# Designing a minibinder for a 4Fe-4S dicluster protein

The target is a 4Fe-4S dicluster domain-containing protein from Thermodesulfobacteriota, or possibly one domain of it.

Target sequence: MKILTVDERRCTGCRMCELVCSVRHEKAADPARARIQVVKWEERGVYLPMVCHQCEDAPCAAVCPVNAIGRDEELGRVKTDHDLCIGCRACVSACPFGALGFHEERGRTLRCDLCHGDPTCVKFCETRALRYEEPDRVVAERRREAAARLRQIHPLQGDHPWP

Starting binder: GPFDEAKKIKSKKGRKKAIKEKLDETEDPEIKRIMNRLVDEGNNLDYMIDFISNAYRLLQRGHDPEPIEEFIDELLAAQ

Backbone model:
Amino acid sequence: MKILTVDERRCTGCRMCELVCSVRHEKAADPARARIQVVKWEERGVYLPMVCHQCEDAPCAAVCPVNAIGRDEELGRVKTDHDLCIGCRACVSACPFGALGFHEERGRTLRCDLCHGDPTCVKFCETRALRYEEPDRVVAERRREAAARLRQIHPLQGDHPWP
Amino acid sequence: GPFDEAKKIKSKKGRKKAIKEKLDETEDPEIKRIMNRLVDEGNNLDYMIDFISNAYRLLQRGHDPEPIEEFIDELLAAQ
Repeated sequence: MKILTVDERRCTGCRMCELVCSVRHEKAADPARARIQVVKWEERGVYLPMVCHQCEDAPCAAVCPVNAIGRDEELGRVKTDHDLCIGCRACVSACPFGALGFHEERGRTLRCDLCHGDPTCVKFCETRALRYEEPDRVVAERRREAAARLRQIHPLQGDHPWP
Repeated sequence: GPFDEAKKIKSKKGRKKAIKEKLDETEDPEIKRIMNRLVDEGNNLDYMIDFISNAYRLLQRGHDPEPIEEFIDELLAAQ
């Protein structure tokens, strides 16, 4: 099962993900209504794409007073049953990642749906800060990147056998 | 970016014209065709000009054009 991951170290803040997401879902170039939002992380001086993590033990589901939020086993998506939803926005407040928006005119949450298994935002992410991959490939890739950074910081010092 | 001067123009028609004039300098006919299509179908050039600039750079670097053409198809379907 693929997951959508964020490597903020690669993000340049270009915001193409916001634009393509809003066109796909809202049929308008309206980044404020995108289901992914890029924020500047002032403490680190970096940009961070904020998108639903599709949590297995979702805090948003736990706080829903009408139990309208469940999980789609096919794609591992968190979904809201709009026939049950009362529009209270408790889920928006409960998300520890700030990844849920709310469309006031439609009375509905704005949550990433993985574009039904074909995320548009990933296709436009030039630096591959956004990826849609199997979990084991994600872990392996992060390990390779960390090793490469360590070689740049500590290139062949002290214990390197030969030139 | 390649369209920074066009971004300064206040009218949408003027910006579109300036972008198209810049695209006329493009040597690759496939890049020119795709970019002219993107500019013609853009609903809001204010938001789209940064996207147009990034799409142009992606195409010039040899990236797969299919996601950009699919995006244009989505814009057409939305209109």

All structures and binding effects described here are computed predictions, not measurements.

Round 1. What happens to binding in the binder's R61E/L75I variant? Result: It likely goes down. In the starting design, R61 on helix 4 forms a salt bridge with target E126, and L75 on helix 5 rests against target V23. The variant cannot be placed confidently on the target. Glutamate may repel E126, but the two substitutions cannot be judged separately.

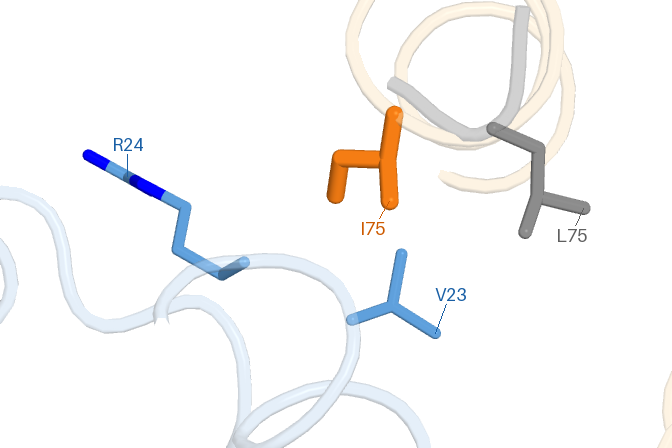
L75I overlaid on the earlier pose near target V23 and R24, with the old side chain gray, the new one orange and target residues blue. Dashes in these pictures mark polar contacts in a single prediction; the text follows the consensus of the predictions, so the two can differ.

Round 2. Suppose the budget covers only variants predicted to improve binding. Does L45I qualify? Result: It doesn't; predicted binding goes down. L45, on binder helix 4, has no steady target contact, yet the variant has no reliable pose. The contacts do not explain this.

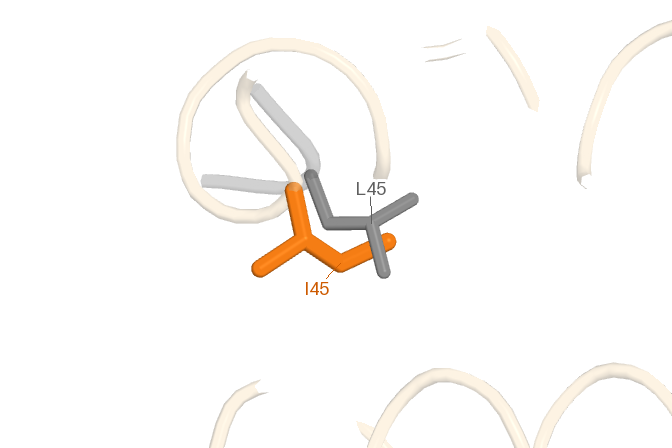
L45I overlaid on the earlier pose, with no target residue close enough to draw.

Round 3. Does the A55L variant retain less affinity than the incumbent, the best design so far? Result: No, it is predicted to hold more, and becomes the incumbent. On helix 4, alanine makes no steady target contact, while leucine reaches target M16 and F124. Covering these hydrophobic side chains apparently outweighs the contacts lost elsewhere: binder F51 with target V20 and F124, and binder P67 with target F124.

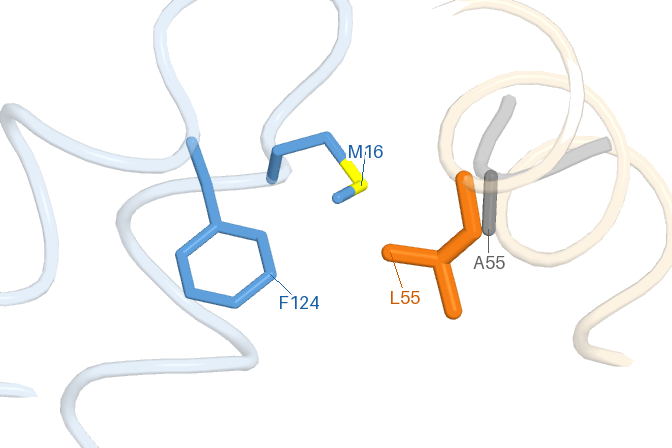
A55L with target M16 and F124.

Round 4. Say we engineer L55F into the binder. Gain, loss, or no real change in binding? Result: A predicted loss. Leucine sits against target M16 and F124, whereas the phenylalanine variant yields no trustworthy pose. A rigid ring may fit this spot less well than leucine.

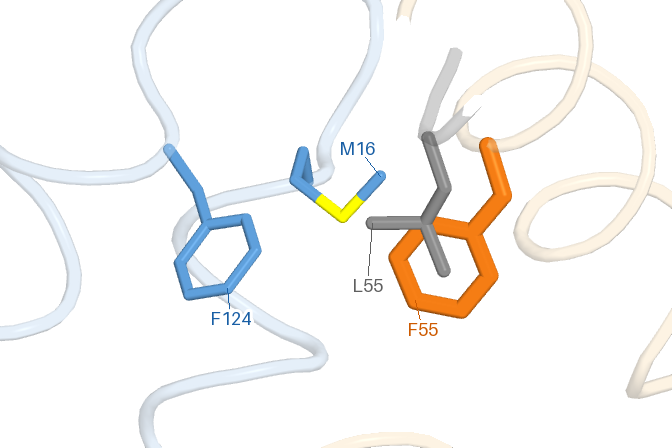
L55F with target M16 and F124.

Round 5. Does L58V/I68V weaken or strengthen association with the target? Result: It weakens it greatly in the model. L58 on helix 4 touches target F124 and E126, and I68 on helix 5 also touches F124. The variant's placement is uncertain. Shortening both side chains may loosen the packing around F124, though neither substitution is isolated.

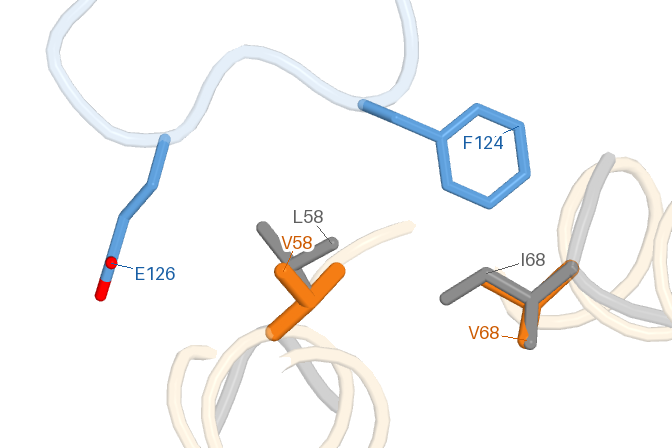
L58V/I68V overlaid on the earlier pose near target F124 and E126.

Round 6. Does L58I bring about stronger binding than the incumbent's? Result: No, predicted binding weakens sharply. No dependable pose replaces the one in which leucine meets target F124 and E126. Isoleucine is the same size but, like valine, branches next to the backbone, which suggests that shape matters here.

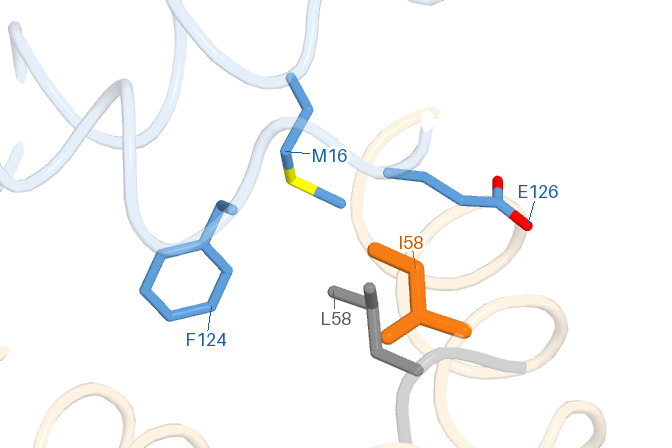
L58I with target M16, F124 and E126.

Round 7. What happens to binding in the L55V variant? Result: It likely goes down. The variant does not settle convincingly on the target. Valine is shorter than leucine and less suited to a helix, so it may struggle to span target M16 and F124.

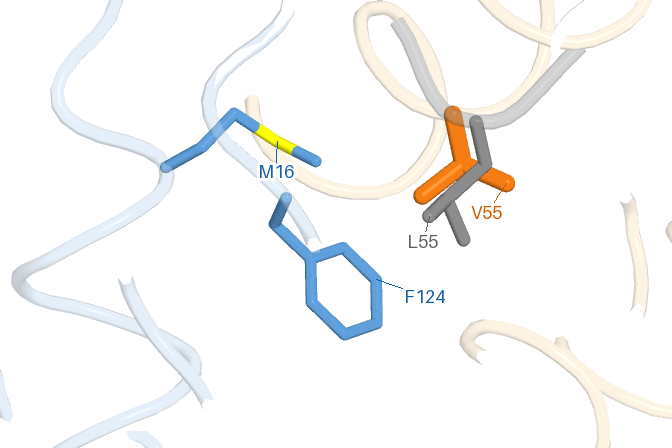
L55V with target M16 and F124.

Round 8. If only predicted improvements are worth making, does P67Y qualify? Result: It doesn't; computed binding is about flat, and the incumbent stays. P67, on helix 5, touches target K123. Tyrosine keeps that contact, adds target F124 and forms a hydrogen bond with target T120. The contacts leave unexplained why these additions bring no gain.

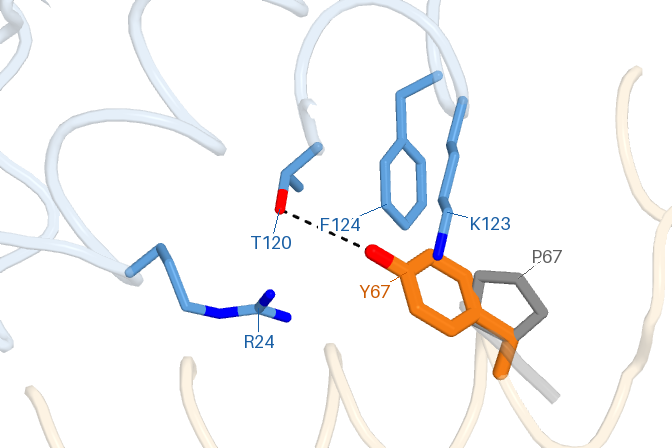
P67Y with target R24, T120, K123 and F124.

Round 9. Does the F71N variant retain less affinity than the incumbent? Result: Yes, it is predicted to retain far less. F71, on helix 5, covers target L19, V20, V23 and F124, and the variant lacks a reliable pose. Small, polar asparagine is probably a poor partner for this broad hydrophobic patch.

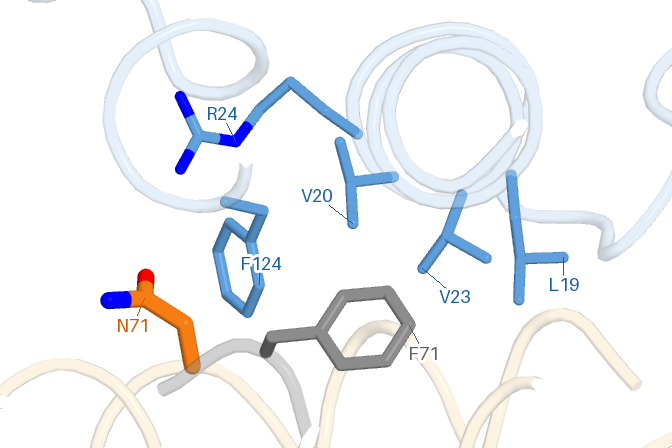
F71N overlaid on the earlier pose near target L19, V20, V23, R24 and F124.

Round 10. Say we introduce L75A. Gain, loss, or no real change? Result: A large predicted loss. Leucine leans on target V23, and with alanine the model cannot place the binder confidently. A lone methyl group probably falls short of V23, and may also give the binder's own fold less support.

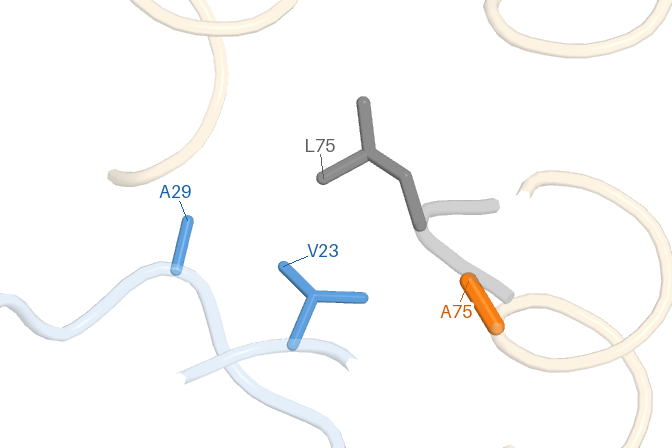
L75A with target V23 and A29.

Round 11. Does L75V weaken or strengthen the association? Result: It is predicted to weaken it, though less severely than L75A. The pose is again uncertain. Valine may supply some of the hydrophobic bulk that alanine lacks without matching leucine's reach toward target V23.

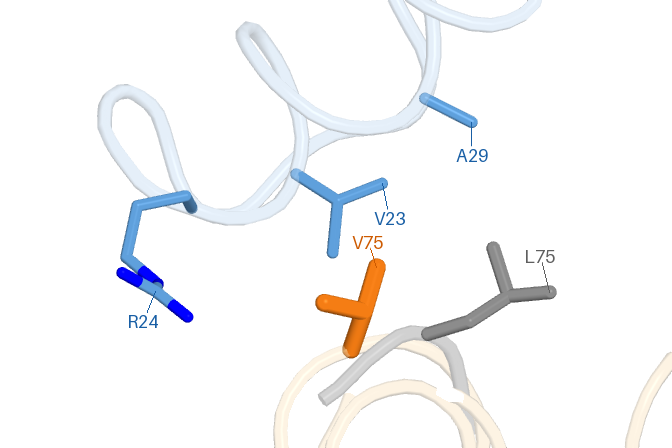
L75V overlaid on the earlier pose near target V23, R24 and A29.

Round 12. Does P67I bring about stronger binding than the incumbent's? Result: Yes, stronger binding is predicted, and P67I joins A55L in the incumbent. Isoleucine keeps proline's contact with target K123 and adds target F124, while binder L75 slips away from target V23. Tyrosine also reaches F124 without a gain, so the benefit may lie in how a compact aliphatic side chain fits there.

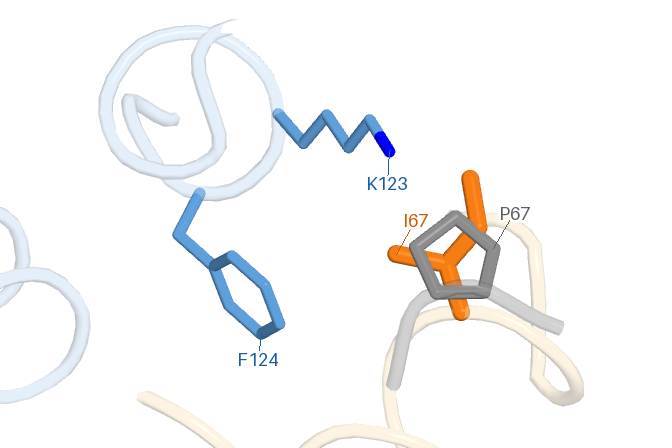
P67I with target K123 and F124.

Round 13. What happens to binding in the E74W variant? Result: It likely goes down steeply. E74, on helix 5, forms a salt bridge with target R24, and the variant has no credible pose. Tryptophan removes the negative charge and adds considerable bulk, either of which could be responsible.

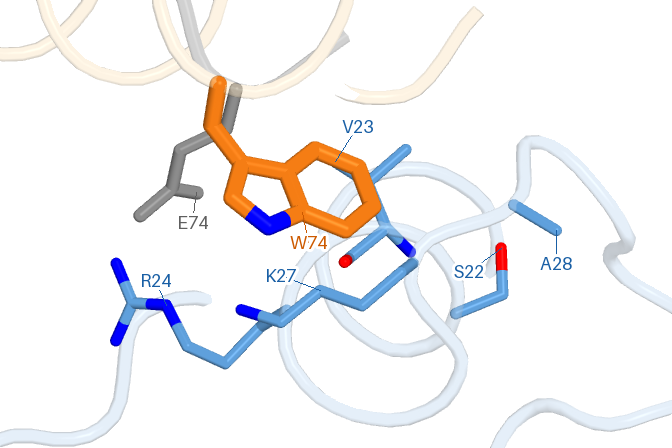
E74W overlaid on the earlier pose near target S22, V23, R24, K27 and A28.

Round 14. On a budget reserved for predicted improvements, does L55F/L75M qualify? Result: It doesn't; predicted binding goes down. F55 keeps leucine's contacts with target M16 and F124 and adds target L19. Where L75 only grazes target V23 and A29, methionine lies against L19 and V23, and binder E74 gains packing with target R24. These extra contacts do not account for the decline. L55F also fares poorly in round 4, but methionine's own effect is unknown.

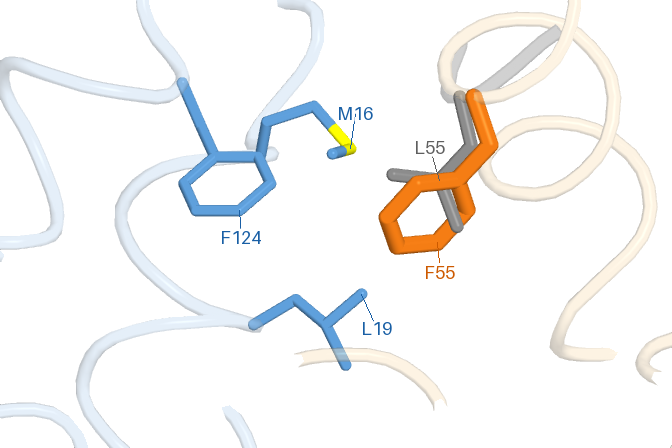
L55F with target M16, L19 and F124.

Round 15. Does the H63W variant retain less affinity than the incumbent? Result: No, it is predicted to hold more, and is carried forward. H63, in the loop between helices 4 and 5, only brushes target K123. Tryptophan forms a hydrogen bond with the K123 backbone and lies against target E126, which binder R57 now touches too. The larger ring plausibly lets the loop take part in the interface.

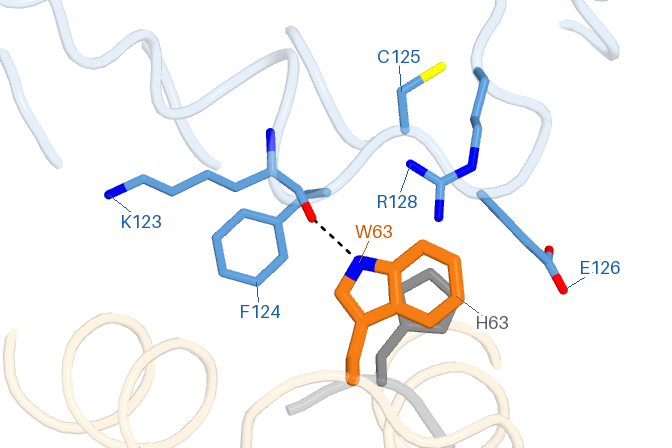
H63W with target K123, F124, C125, E126 and R128.

Round 16. Say we build L45I/Y47N into the binder. Gain, loss, or no real change? Result: A large loss is computed. Neither helix 4 residue contacts the target steadily in the incumbent, although Y47 touches target P31 in the starting design. The variant's pose is unreliable, and the contacts offer no explanation. L45I is unfavorable alone in round 2, so the loss cannot simply be assigned to Y47N.

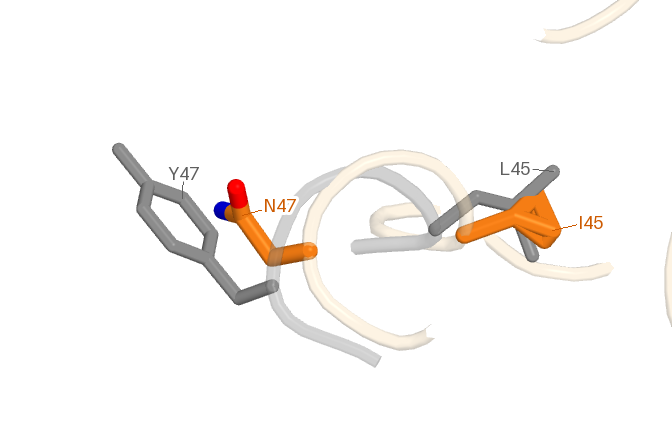
L45I/Y47N overlaid on the earlier pose, with no target residue close enough to draw.

Round 17. Does Y47N/W63F weaken or strengthen the association? Result: It strengthens it in the model, and becomes the incumbent. Unlike the unengaged Y47, N47 touches target A28 and forms a backbone-to-backbone hydrogen bond with target A29. F63 gives up tryptophan's hydrogen bond to target K123, keeps target E126 and adds target F124.

The whole pose also shifts. Binder N44 forms a hydrogen bond with the backbone of target K27, binder M48 meets that same lysine, and binder F51 trades target L19 for V23. Binder L55 and R57 lose target M16 and E126, respectively. Engaging the target's K27–A29 loop may help, but neither substitution can be credited alone.

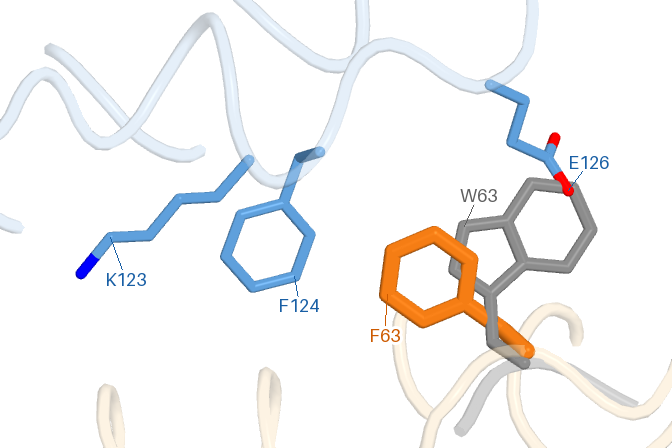
W63F with target K123, F124 and E126, the old binder overlaid on the new pose.

The best design overall carries Y47N/A55L/H63F/P67I. It is predicted to bind far better than the starting design, with a confidently modelled interface.

Final binder: GPFDEAKKIKSKKGRKKAIKEKLDETEDPEIKRIMNRLVDEGNNLDNMIDFISNLYRLLQRGFDPEIIEEFIDELLAAQ

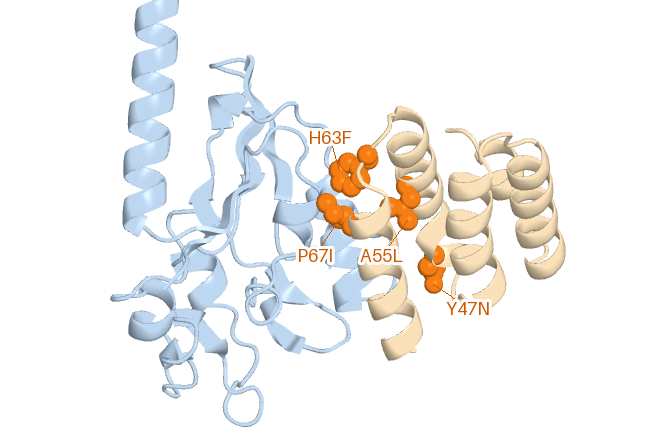
The final complex, with the target pale blue, the binder pale orange and side chains that differ from the start as orange spheres.

What does this target want from a binder? The predictions favor well-fitted hydrophobic cover for its helical residues M16, L19, V20, V23 and F124. On the binder, that means phenylalanine at 71, leucine at 55, 58 and 75, and isoleucine at 67. Binder F51 and I68 also pack here, though neither is varied alone. At loop position 63, a large aromatic ring beside target E126 is favored.

Around this patch, the best model pairs opposite charges: binder R61 with target E126, binder E70 with target K123, and binder E74 with target R24, although E74 also lies near the like-charged target D118. Binder N44 and N47 form hydrogen bonds with the backbone of the target's K27–A29 loop.

The predictions argue against shrinking binder L75, making F71 small and polar, putting valine or phenylalanine at 55, using isoleucine at 45 or 58, and replacing E74 with tryptophan. Charge reversal at 61 is suspect, but is tested only in a pair. Throughout, side-chain fit appears to matter more than simply adding contacts.